Sequence edits in a minibinder directed at a Sphingomonas STAS/SEC14 domain-containing protein

Target, a STAS/SEC14 domain-containing protein from an unclassified Sphingomonas: MAALFMPPPKLDMMVQWRPSHLRTATFVCGLDNATGTVRCTGGGIWREADAQLYFDQQTKIVAEARRRFGALRVFIDVRDWVVENEQSVLQFCAMNAQIYSAADRLAAIVKSSADKQHPRTALAVGIRESFVSPNAAEMWLQAYS

Starting binder, 66 residues: MLEKLLLKIQKELKDLEDYYESKGDFKNADATKKIIREGMDIYDEEGDVEKAIKIGSEFLEKVEKN

A model of the two together, with the target as the first chain:
């Protein structure tokens, strides 16, 4: 058992974007009832339309998570995720500021330590910590009860 | 097994940070937050669980003696 805390969680799946020739962006988000955690994975190149779809869906997912769990913990894997341009990064940050609050616990998993230092990581608003290790992100989320 | 000890230490540090904040002791709250970050960075980037444990546990021991 190399994983610190658990085997892959069972998710109550809320959203899974279908790939198509018109959209290469991916997004998967589910609720982990065992740990009270919203678990998301974003991938591909996201454009303005993708950000808007995300905003509409994530707002509802977060509302459901708050209703079920009270406190909000979010595990966000964005190692394969790219936002198309800087304007889209700013739009995405503004959307996340509307979705999340200062009390929420967000852990983002990024590809490298250099990405942790990026000042416009699209998740910076409402995101409290970035990690390169999924195990470290999980530990940080579990430490904040 | 060492990761569980590190998790316990990180929880104790967070409780200590919250305690300092509740008292308005923001200098010590910030110092505690820095220790939390240092331990998590070591675990996250180096994987050195024992070093992360040592940093957190030594800080907690110092606080208990004072």
């Amino acid at each position: 058992m190399a994983a610190l805390f658990m085997p892959p969680p069972k998710l109550d799946m809320m959203v899974q974007w279908r790939p198509s020739h018109l959209r290469t962006a991916t997004f998967v988000c589910g609720l982990d009832n065992a740990t009270g955690t919203v678990r998301c994975t974003g991938g591909g190149i996201w454009r303005e339309a993708d950000a808007q779809l995300y905003f509409d869906q994530q707002t509802k997912i977060v509302a459901e998570a708050r209703r079920r769990f009270g406190a909000l913990r979010v595990f966000i894997d964005v190692r394969d995720w790219v936002v198309e341009n800087e304007q889209s990064v700013l739009q995405f940050c503004a959307m996340n500021a509307q979705i999340y609050s200062a009390a929420d616990r967000l852990a983002a998993i990024v590809k490298s330590s250099a990405d942790k230092q990026h000042p416009r990581t699209a998740l910076a608003v409402g995101i409290r910590e970035s990690f390169v290790s999924p195990n470290a992100a999980e530990m940080w989320l579990q430490a904040y009860s | 097994m060492l990761e569980k000890l590190l998790l316990k230490i990180q929880k104790e540090l967070k409780d200590l940070e919250d305690y300092y904040e509740s008292k308005g002791d923001f200098k010590n709250a910030d110092a505690t937050k820095k220790i939390i970050r240092e331990g998590m960075d070591i675990y996250d980037e180096e994987g050195d669980v024992e070093k992360a444990i040592k940093i957190g546990s030594e800080f907690l021991e110092k606080v208990e003696k004072n």

The site centres on a helical stretch of the target bearing Asn135, Ala136, Met139, Trp140, Gln142 and Ala143, followed by Tyr144. Beside this largely nonpolar surface lie the target's Val132–Ser133 loop and its charged Arg105, Lys116 and Glu129. The starting binder meets the target with Glu3, Leu6, Leu7, Lys11 and Lys14 from helix 1, and Arg37, Met40, Asp41, Tyr43, Asp44 and Glu45 from helix 2. However plausible, the structures and binding effects described here are computed predictions, not measurements. Each candidate is made from, and compared with, the best design so far, called the incumbent; all edits are to the binder.

Candidate 1 carries p.Arg37Lys, and no effect on affinity is expected. Lysine keeps the salt bridge to target Glu129. It loses arginine's packing against that residue but also avoids a close approach to the like charge of target Lys116. Elsewhere, binder Glu3 gains contact with target Met139, while binder Met40 loses target Trp140. These small changes may cancel, and the starting design remains the incumbent.

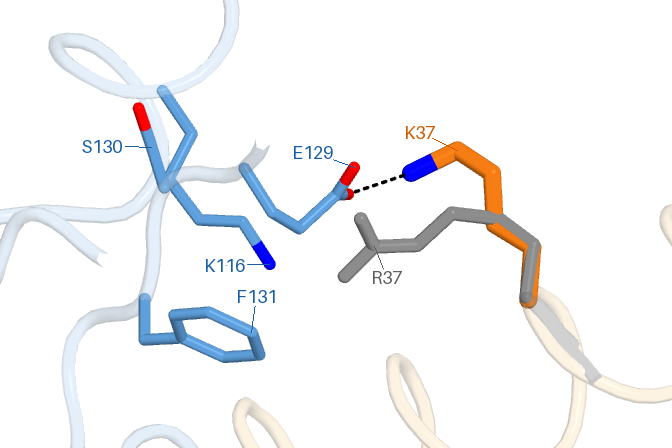
The p.Arg37Lys edit beside target Lys116 and Glu129, with the old side chain gray, the new one orange and target residues blue. Throughout, dashed lines are the polar contacts of just the one model drawn; the text counts only contacts that most of the models share.

Candidate 2, combining p.Leu7Phe, p.Lys14Asp, p.Met40Leu and p.Asp44Ile, is predicted to bind far worse. It cannot be placed reliably on the target, so only the former contacts offer clues. Binder Leu7 and Met40 both rest on target Met139, while binder Asp44 pairs with target Lys116 and hydrogen-bonds to the backbone of target Val132 and Ser133. Isoleucine can make neither polar interaction, although any of the four edits could contribute. None is kept.

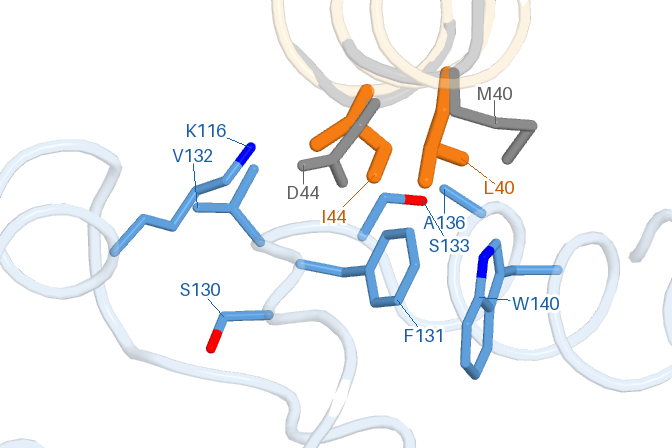
The p.Asp44Ile and p.Met40Leu edits, overlaid on the incumbent's pose, with target Lys116, Ser133 and Trp140.

Candidate 3 combines p.Glu3Lys, p.Leu6Gln, p.Met40Glu and p.Tyr43Phe. Taken as a whole, it is expected to bind far less tightly than the incumbent, and no dependable complex emerges. Binder Leu6, Met40 and Tyr43 ordinarily surround target Met139, so an amide at position 6 and a charge at 40 plausibly spoil a nonpolar cluster. The lost hydroxyl at 43 and the charge reversal at 3, beside target Leu4, cannot be judged separately. The incumbent stands.

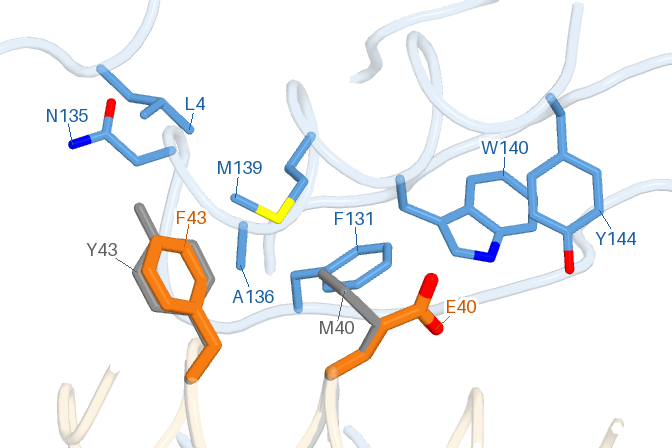
The p.Met40Glu and p.Tyr43Phe edits, overlaid on the incumbent's pose, with target Ala136, Met139 and Trp140.

Candidate 4 carries p.Lys14Phe, which seems to help predicted binding. The original lysine touches target Tyr144 but holds its positive charge near target Arg105. Phenylalanine keeps the Tyr144 contact and also lies against target Arg105 and Ala143, while binder Glu3 picks up target Met139. Exchanging repulsion for a broad packing surface probably explains the gain. This candidate becomes the incumbent.

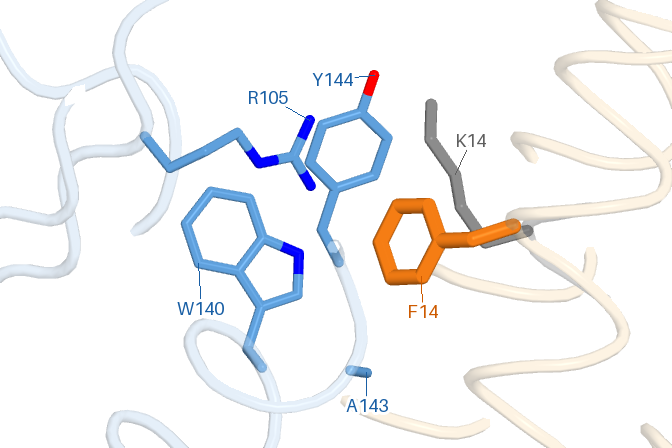
The p.Lys14Phe edit with target Arg105, Trp140, Ala143 and Tyr144.

Candidate 5 carries p.Leu6Val, p.Gln10Ser, p.Asp44Gln and p.Glu45Gln, and the computed effect on affinity is strongly detrimental. Its position on the target is uncertain. The helix 2 edits neutralize two carboxylates that pair with target Lys116, and the helix 1 edits shorten side chains near target Met139 and Ala143. Both charge pairing and packing may suffer, and the edits are dropped.

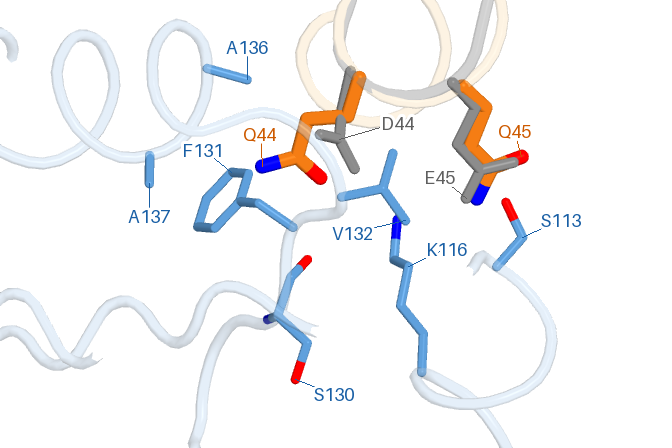
The p.Asp44Gln and p.Glu45Gln edits, overlaid on the incumbent's pose, with target Ser113, Lys116 and Val132.

Candidate 6, with p.Leu7Gln, p.Gln10Arg, p.Lys11Arg and p.Phe14Tyr, is modelled as binding far worse and yields no trustworthy arrangement. In the incumbent all four positions meet target Ala143, though position 10 only grazes it. More polar or bulkier groups may fit poorly around this small nonpolar residue, but no single edit can be blamed. The incumbent is unchanged.

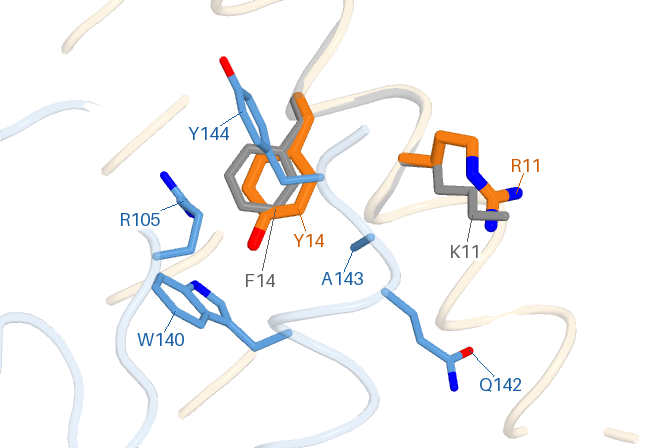
The p.Phe14Tyr and p.Lys11Arg edits, overlaid on the incumbent's pose, with target Arg105, Ala143 and Tyr144.

Candidate 7 combines p.Lys4Glu, p.Lys8Glu, p.Gln10Met and p.Asp41Asn. Taken together, these give tighter predicted binding than the incumbent. Positions 4 and 8 have no lasting target contact before or after, and methionine at 10 skims target Ala143 as glutamine does. Position 41 gives up its salt bridge to target Lys116, binder Glu45 gains a hydrogen bond to target Ser113, and binder Glu3 no longer packs against target Met139. These contacts do not clearly explain the improvement; a more negative overall charge is one possible contributor. All four edits are carried forward.

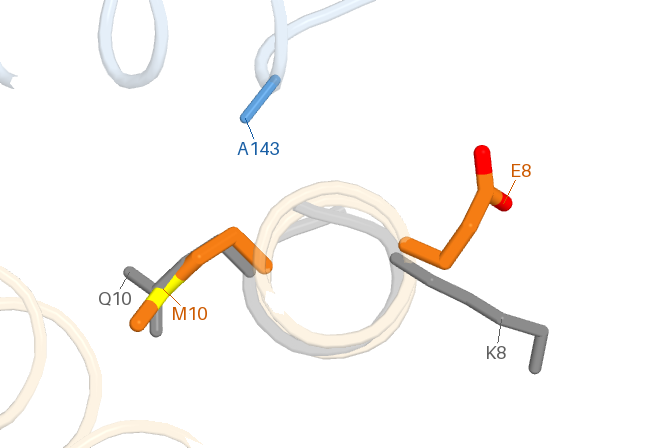
The p.Gln10Met and p.Lys8Glu edits with target Ala143.

Candidate 8 pairs p.Met40Arg with p.Glu45Gln, which together seem to hurt predicted binding severely. No reliable binding mode is found. Arginine brings a charge to the spot where methionine nestles against target Ala136, Met139 and Trp140, and glutamine cannot keep the salt bridge from position 45 to target Lys116. Either could be costly, and neither is retained.

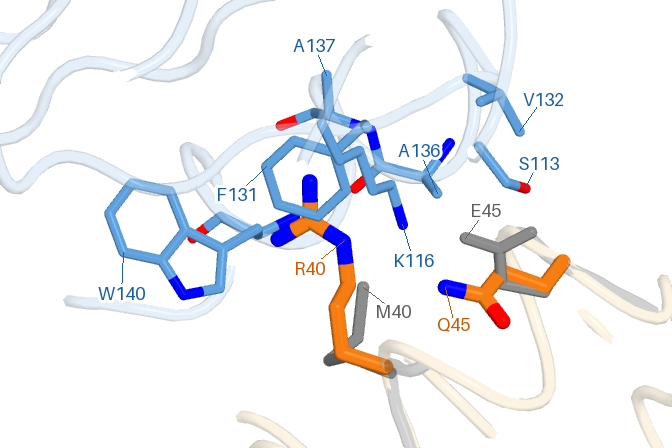
The p.Met40Arg and p.Glu45Gln edits, overlaid on the incumbent's pose, with target Lys116, Ala136 and Trp140.

Candidate 9 carries only p.Asp44Val, and the expected effect on affinity is highly detrimental. The complex is no longer modelled with confidence. Valine is close to aspartate in size, but its side chain can neither pair with target Lys116 nor accept hydrogen bonds from the backbone of target Val132 and Ser133. Nonpolar packing apparently cannot replace these interactions, and Asp44 stays.

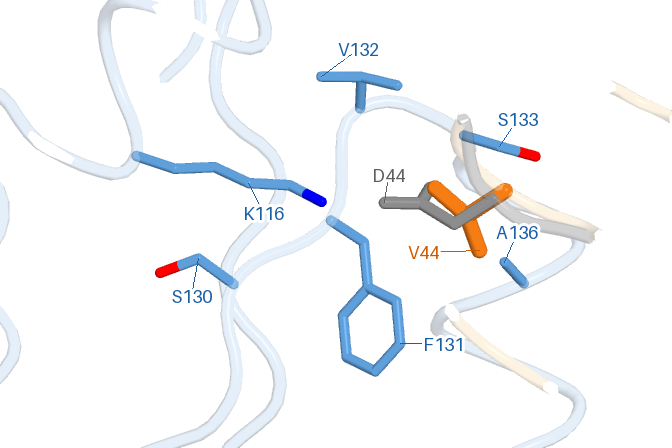
The p.Asp44Val edit, overlaid on the incumbent's pose, with target Lys116, Val132 and Ser133.

Candidate 10, the p.Asp44Tyr variant, is predicted to bind far worse, also without a dependable placement. Tyrosine can form hydrogen bonds, but its hydroxyl is uncharged and sits at the end of a large ring. It probably cannot fit where the short carboxylate meets the target loop and Lys116. The edit is discarded.

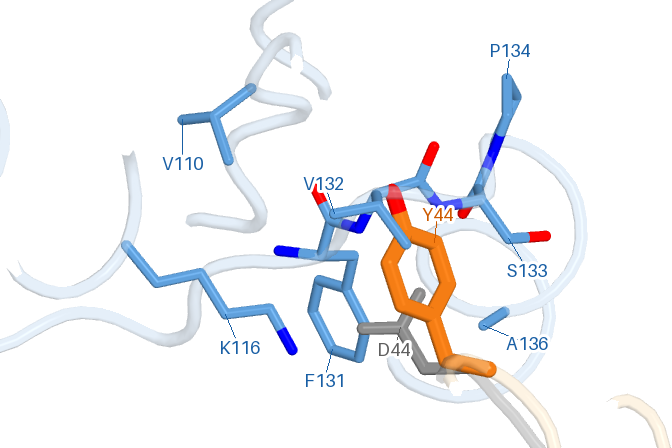
The p.Asp44Tyr edit, overlaid on the incumbent's pose, with target Lys116, Phe131, Val132 and Ser133.

Candidate 11 carries p.Asp44Asn. Taken alone, this edit is expected to make binding far weaker than the incumbent's. Asparagine has nearly the same shape and preserves the backbone hydrogen bonds to target Val132 and Ser133, along with packing against target Phe131 and Ala136. It loses the salt bridge to target Lys116 and the packing against Val132, and binder Phe14 parts from target Arg105. The hydrogen bonds thus appear insufficient without the negative charge, and aspartate is retained.

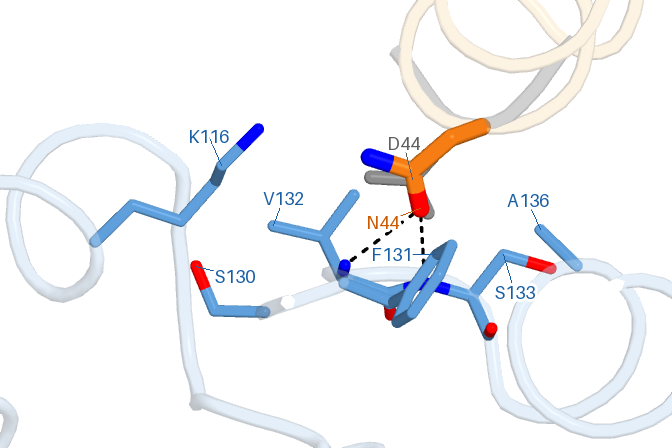
The p.Asp44Asn edit with target Lys116, Phe131, Val132 and Ser133.

Candidate 12 joins p.Glu3His and p.Met40Trp, a pair that seems to hurt modelled binding greatly. Histidine settles against target Leu4 and Met139, whereas glutamate only brushes the latter. Tryptophan keeps methionine's contacts with target Met139 and Trp140 but loses Ala136, and binder Phe14 again loses target Arg105. The rigid ring may fit less well than a flexible methionine, though its effect is not isolated. Neither edit is kept.

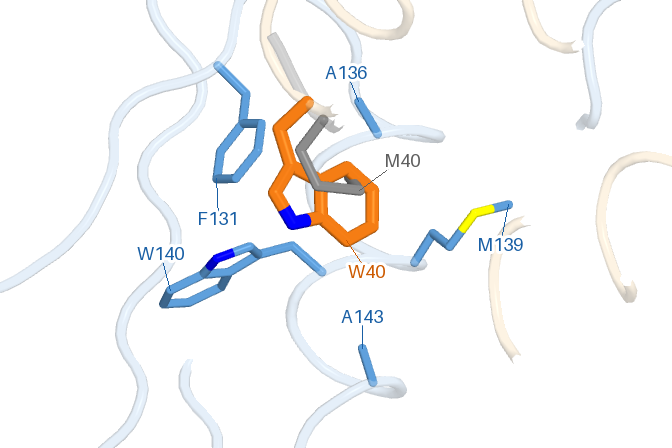
The p.Met40Trp edit with target Ala136, Met139 and Trp140.

Candidate 13 carries p.Ile9Val, p.Phe14Lys, p.Glu17Tyr and p.Ile42Val, and the predicted effect on affinity is detrimental. Positions 9, 17 and 42 make no persistent target contact in either design. Phenylalanine at 14 reaches target Arg105, Trp140, Ala143 and Tyr144 in this incumbent, whereas lysine retains only Tyr144. The loss agrees with candidate 4, although the other edits may also act through the binder's own fold. The incumbent stands.

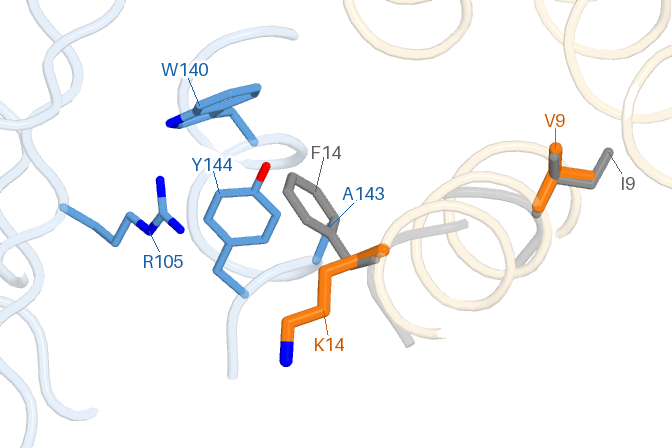
The p.Phe14Lys and p.Ile9Val edits with target Arg105, Trp140, Ala143 and Tyr144.

Candidate 14, the p.Leu6Val variant, is computed to bind worse. Valine still touches target Met139, but binder Tyr43 loses its contact with target Asn135. Shorter than leucine and less suited to a helix, valine may support the surrounding cluster less well. Leu6 is retained.

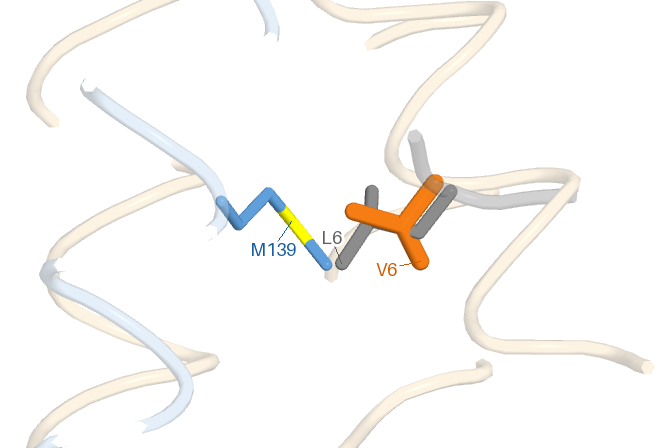
The p.Leu6Val edit with target Met139.

Candidate 15 combines p.Leu5Glu and p.Arg37Lys. Taken as a pair, they are expected to give tighter binding than the incumbent. Position 5 has no stable target contact with either side chain, and lysine at 37 preserves arginine's salt bridge to target Glu129, so the contacts leave the gain unexplained. The neutral result of candidate 1 might point to position 5, but that comparison uses a different background. Both edits enter the new incumbent.

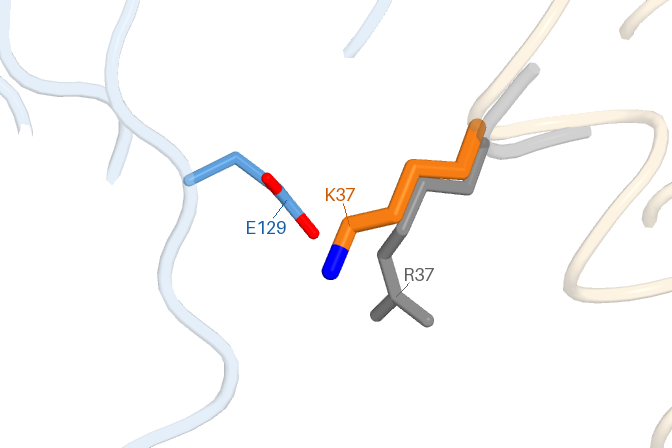
The p.Arg37Lys edit with target Glu129.

Candidate 16 carries p.Phe14Tyr, p.Asp18Glu, p.Tyr43Phe and p.Asp44Glu, which collectively seem very harmful to predicted binding. Although each is conservative, the binder has no well-defined placement. Glutamate keeps the charge but lengthens the side chain, which could misalign hydrogen bonds from position 44 to the target loop and from position 18 to target Tyr144. The ring at 14 also gains a hydroxyl, and the ring at 43 loses one. The causes cannot be separated, and all four edits are dropped.

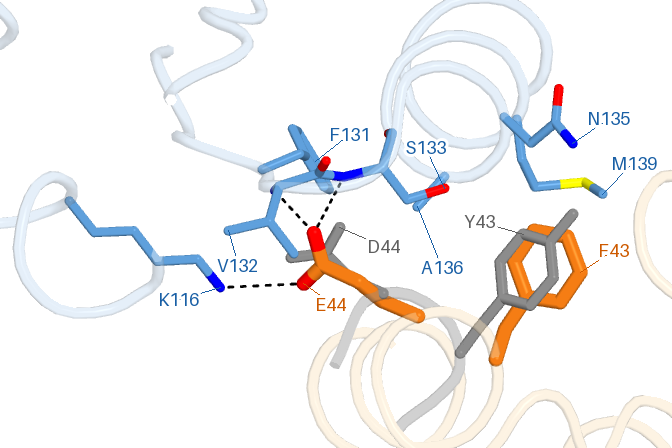
The p.Asp44Glu and p.Tyr43Phe edits with target Lys116, Ser133, Asn135 and Met139.

Candidate 17 carries p.Tyr43Asp, and the modelled effect on affinity is strongly detrimental. No convincing complex is obtained. The tyrosine ring covers target Asn135, Ala136 and Met139; aspartate would remove most of that cover and set a charge beside nonpolar side chains, which probably accounts for the loss. Tyr43 stays.

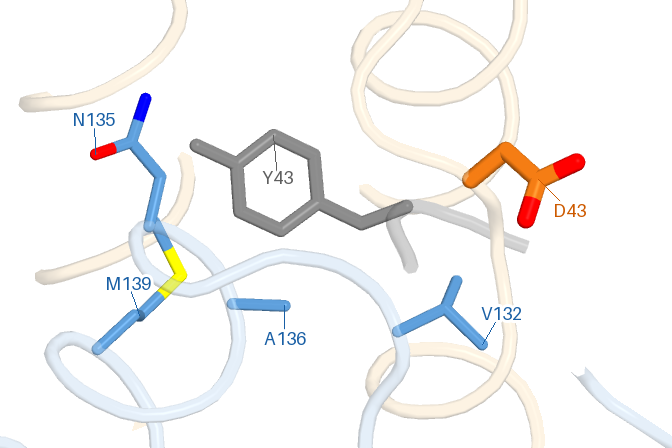
The p.Tyr43Asp edit, overlaid on the incumbent's pose, with target Asn135, Ala136 and Met139.

The best design overall is candidate 15, which has a confidently modelled interface and is predicted to bind far better than the starting binder. It accumulates p.Lys4Glu, p.Leu5Glu, p.Lys8Glu, p.Gln10Met, p.Lys14Phe, p.Arg37Lys and p.Asp41Asn.

Final binder: MLEEELLEIMKELFDLEDYYESKGDFKNADATKKIIKEGMNIYDEEGDVEKAIKIGSEFLEKVEKN

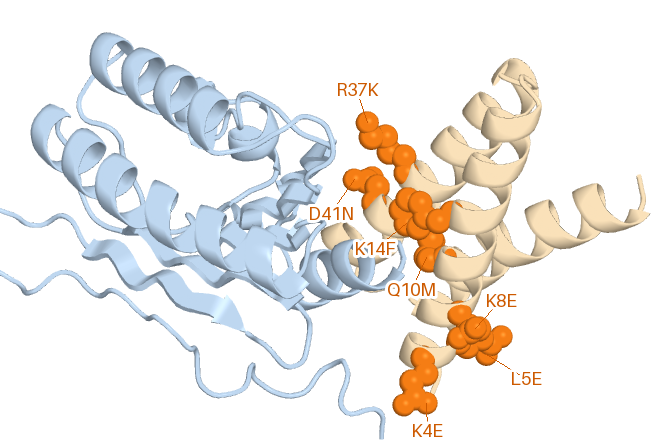
The whole final complex, with the target pale blue, the binder pale orange and side chains that differ from the start as orange spheres.

The predictions favor a binder that combines a precise acidic anchor with nonpolar cover over the target helix. The anchor is binder Asp44, which engages both target Lys116 and the Val132–Ser133 backbone; valine, tyrosine and even asparagine are poor substitutes. Binder Glu45 adds contacts with target Lys116 and Ser113, and binder Asp18 with target Tyr144, though neither is tested alone. Either lysine or arginine at 37 can pair with target Glu129.

For the cover, the predictions favor leucine over valine at binder position 6, tyrosine over aspartate at 43, and phenylalanine over lysine at 14, near target Arg105 and Tyr144. Binder Leu7 and Met40 complete the packing around target Met139 and appear worth preserving, although they are only changed alongside other edits. Glutamates at the noncontacting positions 4, 5 and 8 accompany predicted gains without being shown to cause them. The changes to avoid are loss of the short carboxylate at 44, a positive charge facing target Arg105, and charged or poorly sized side chains against target Ala136, Met139 and Trp140.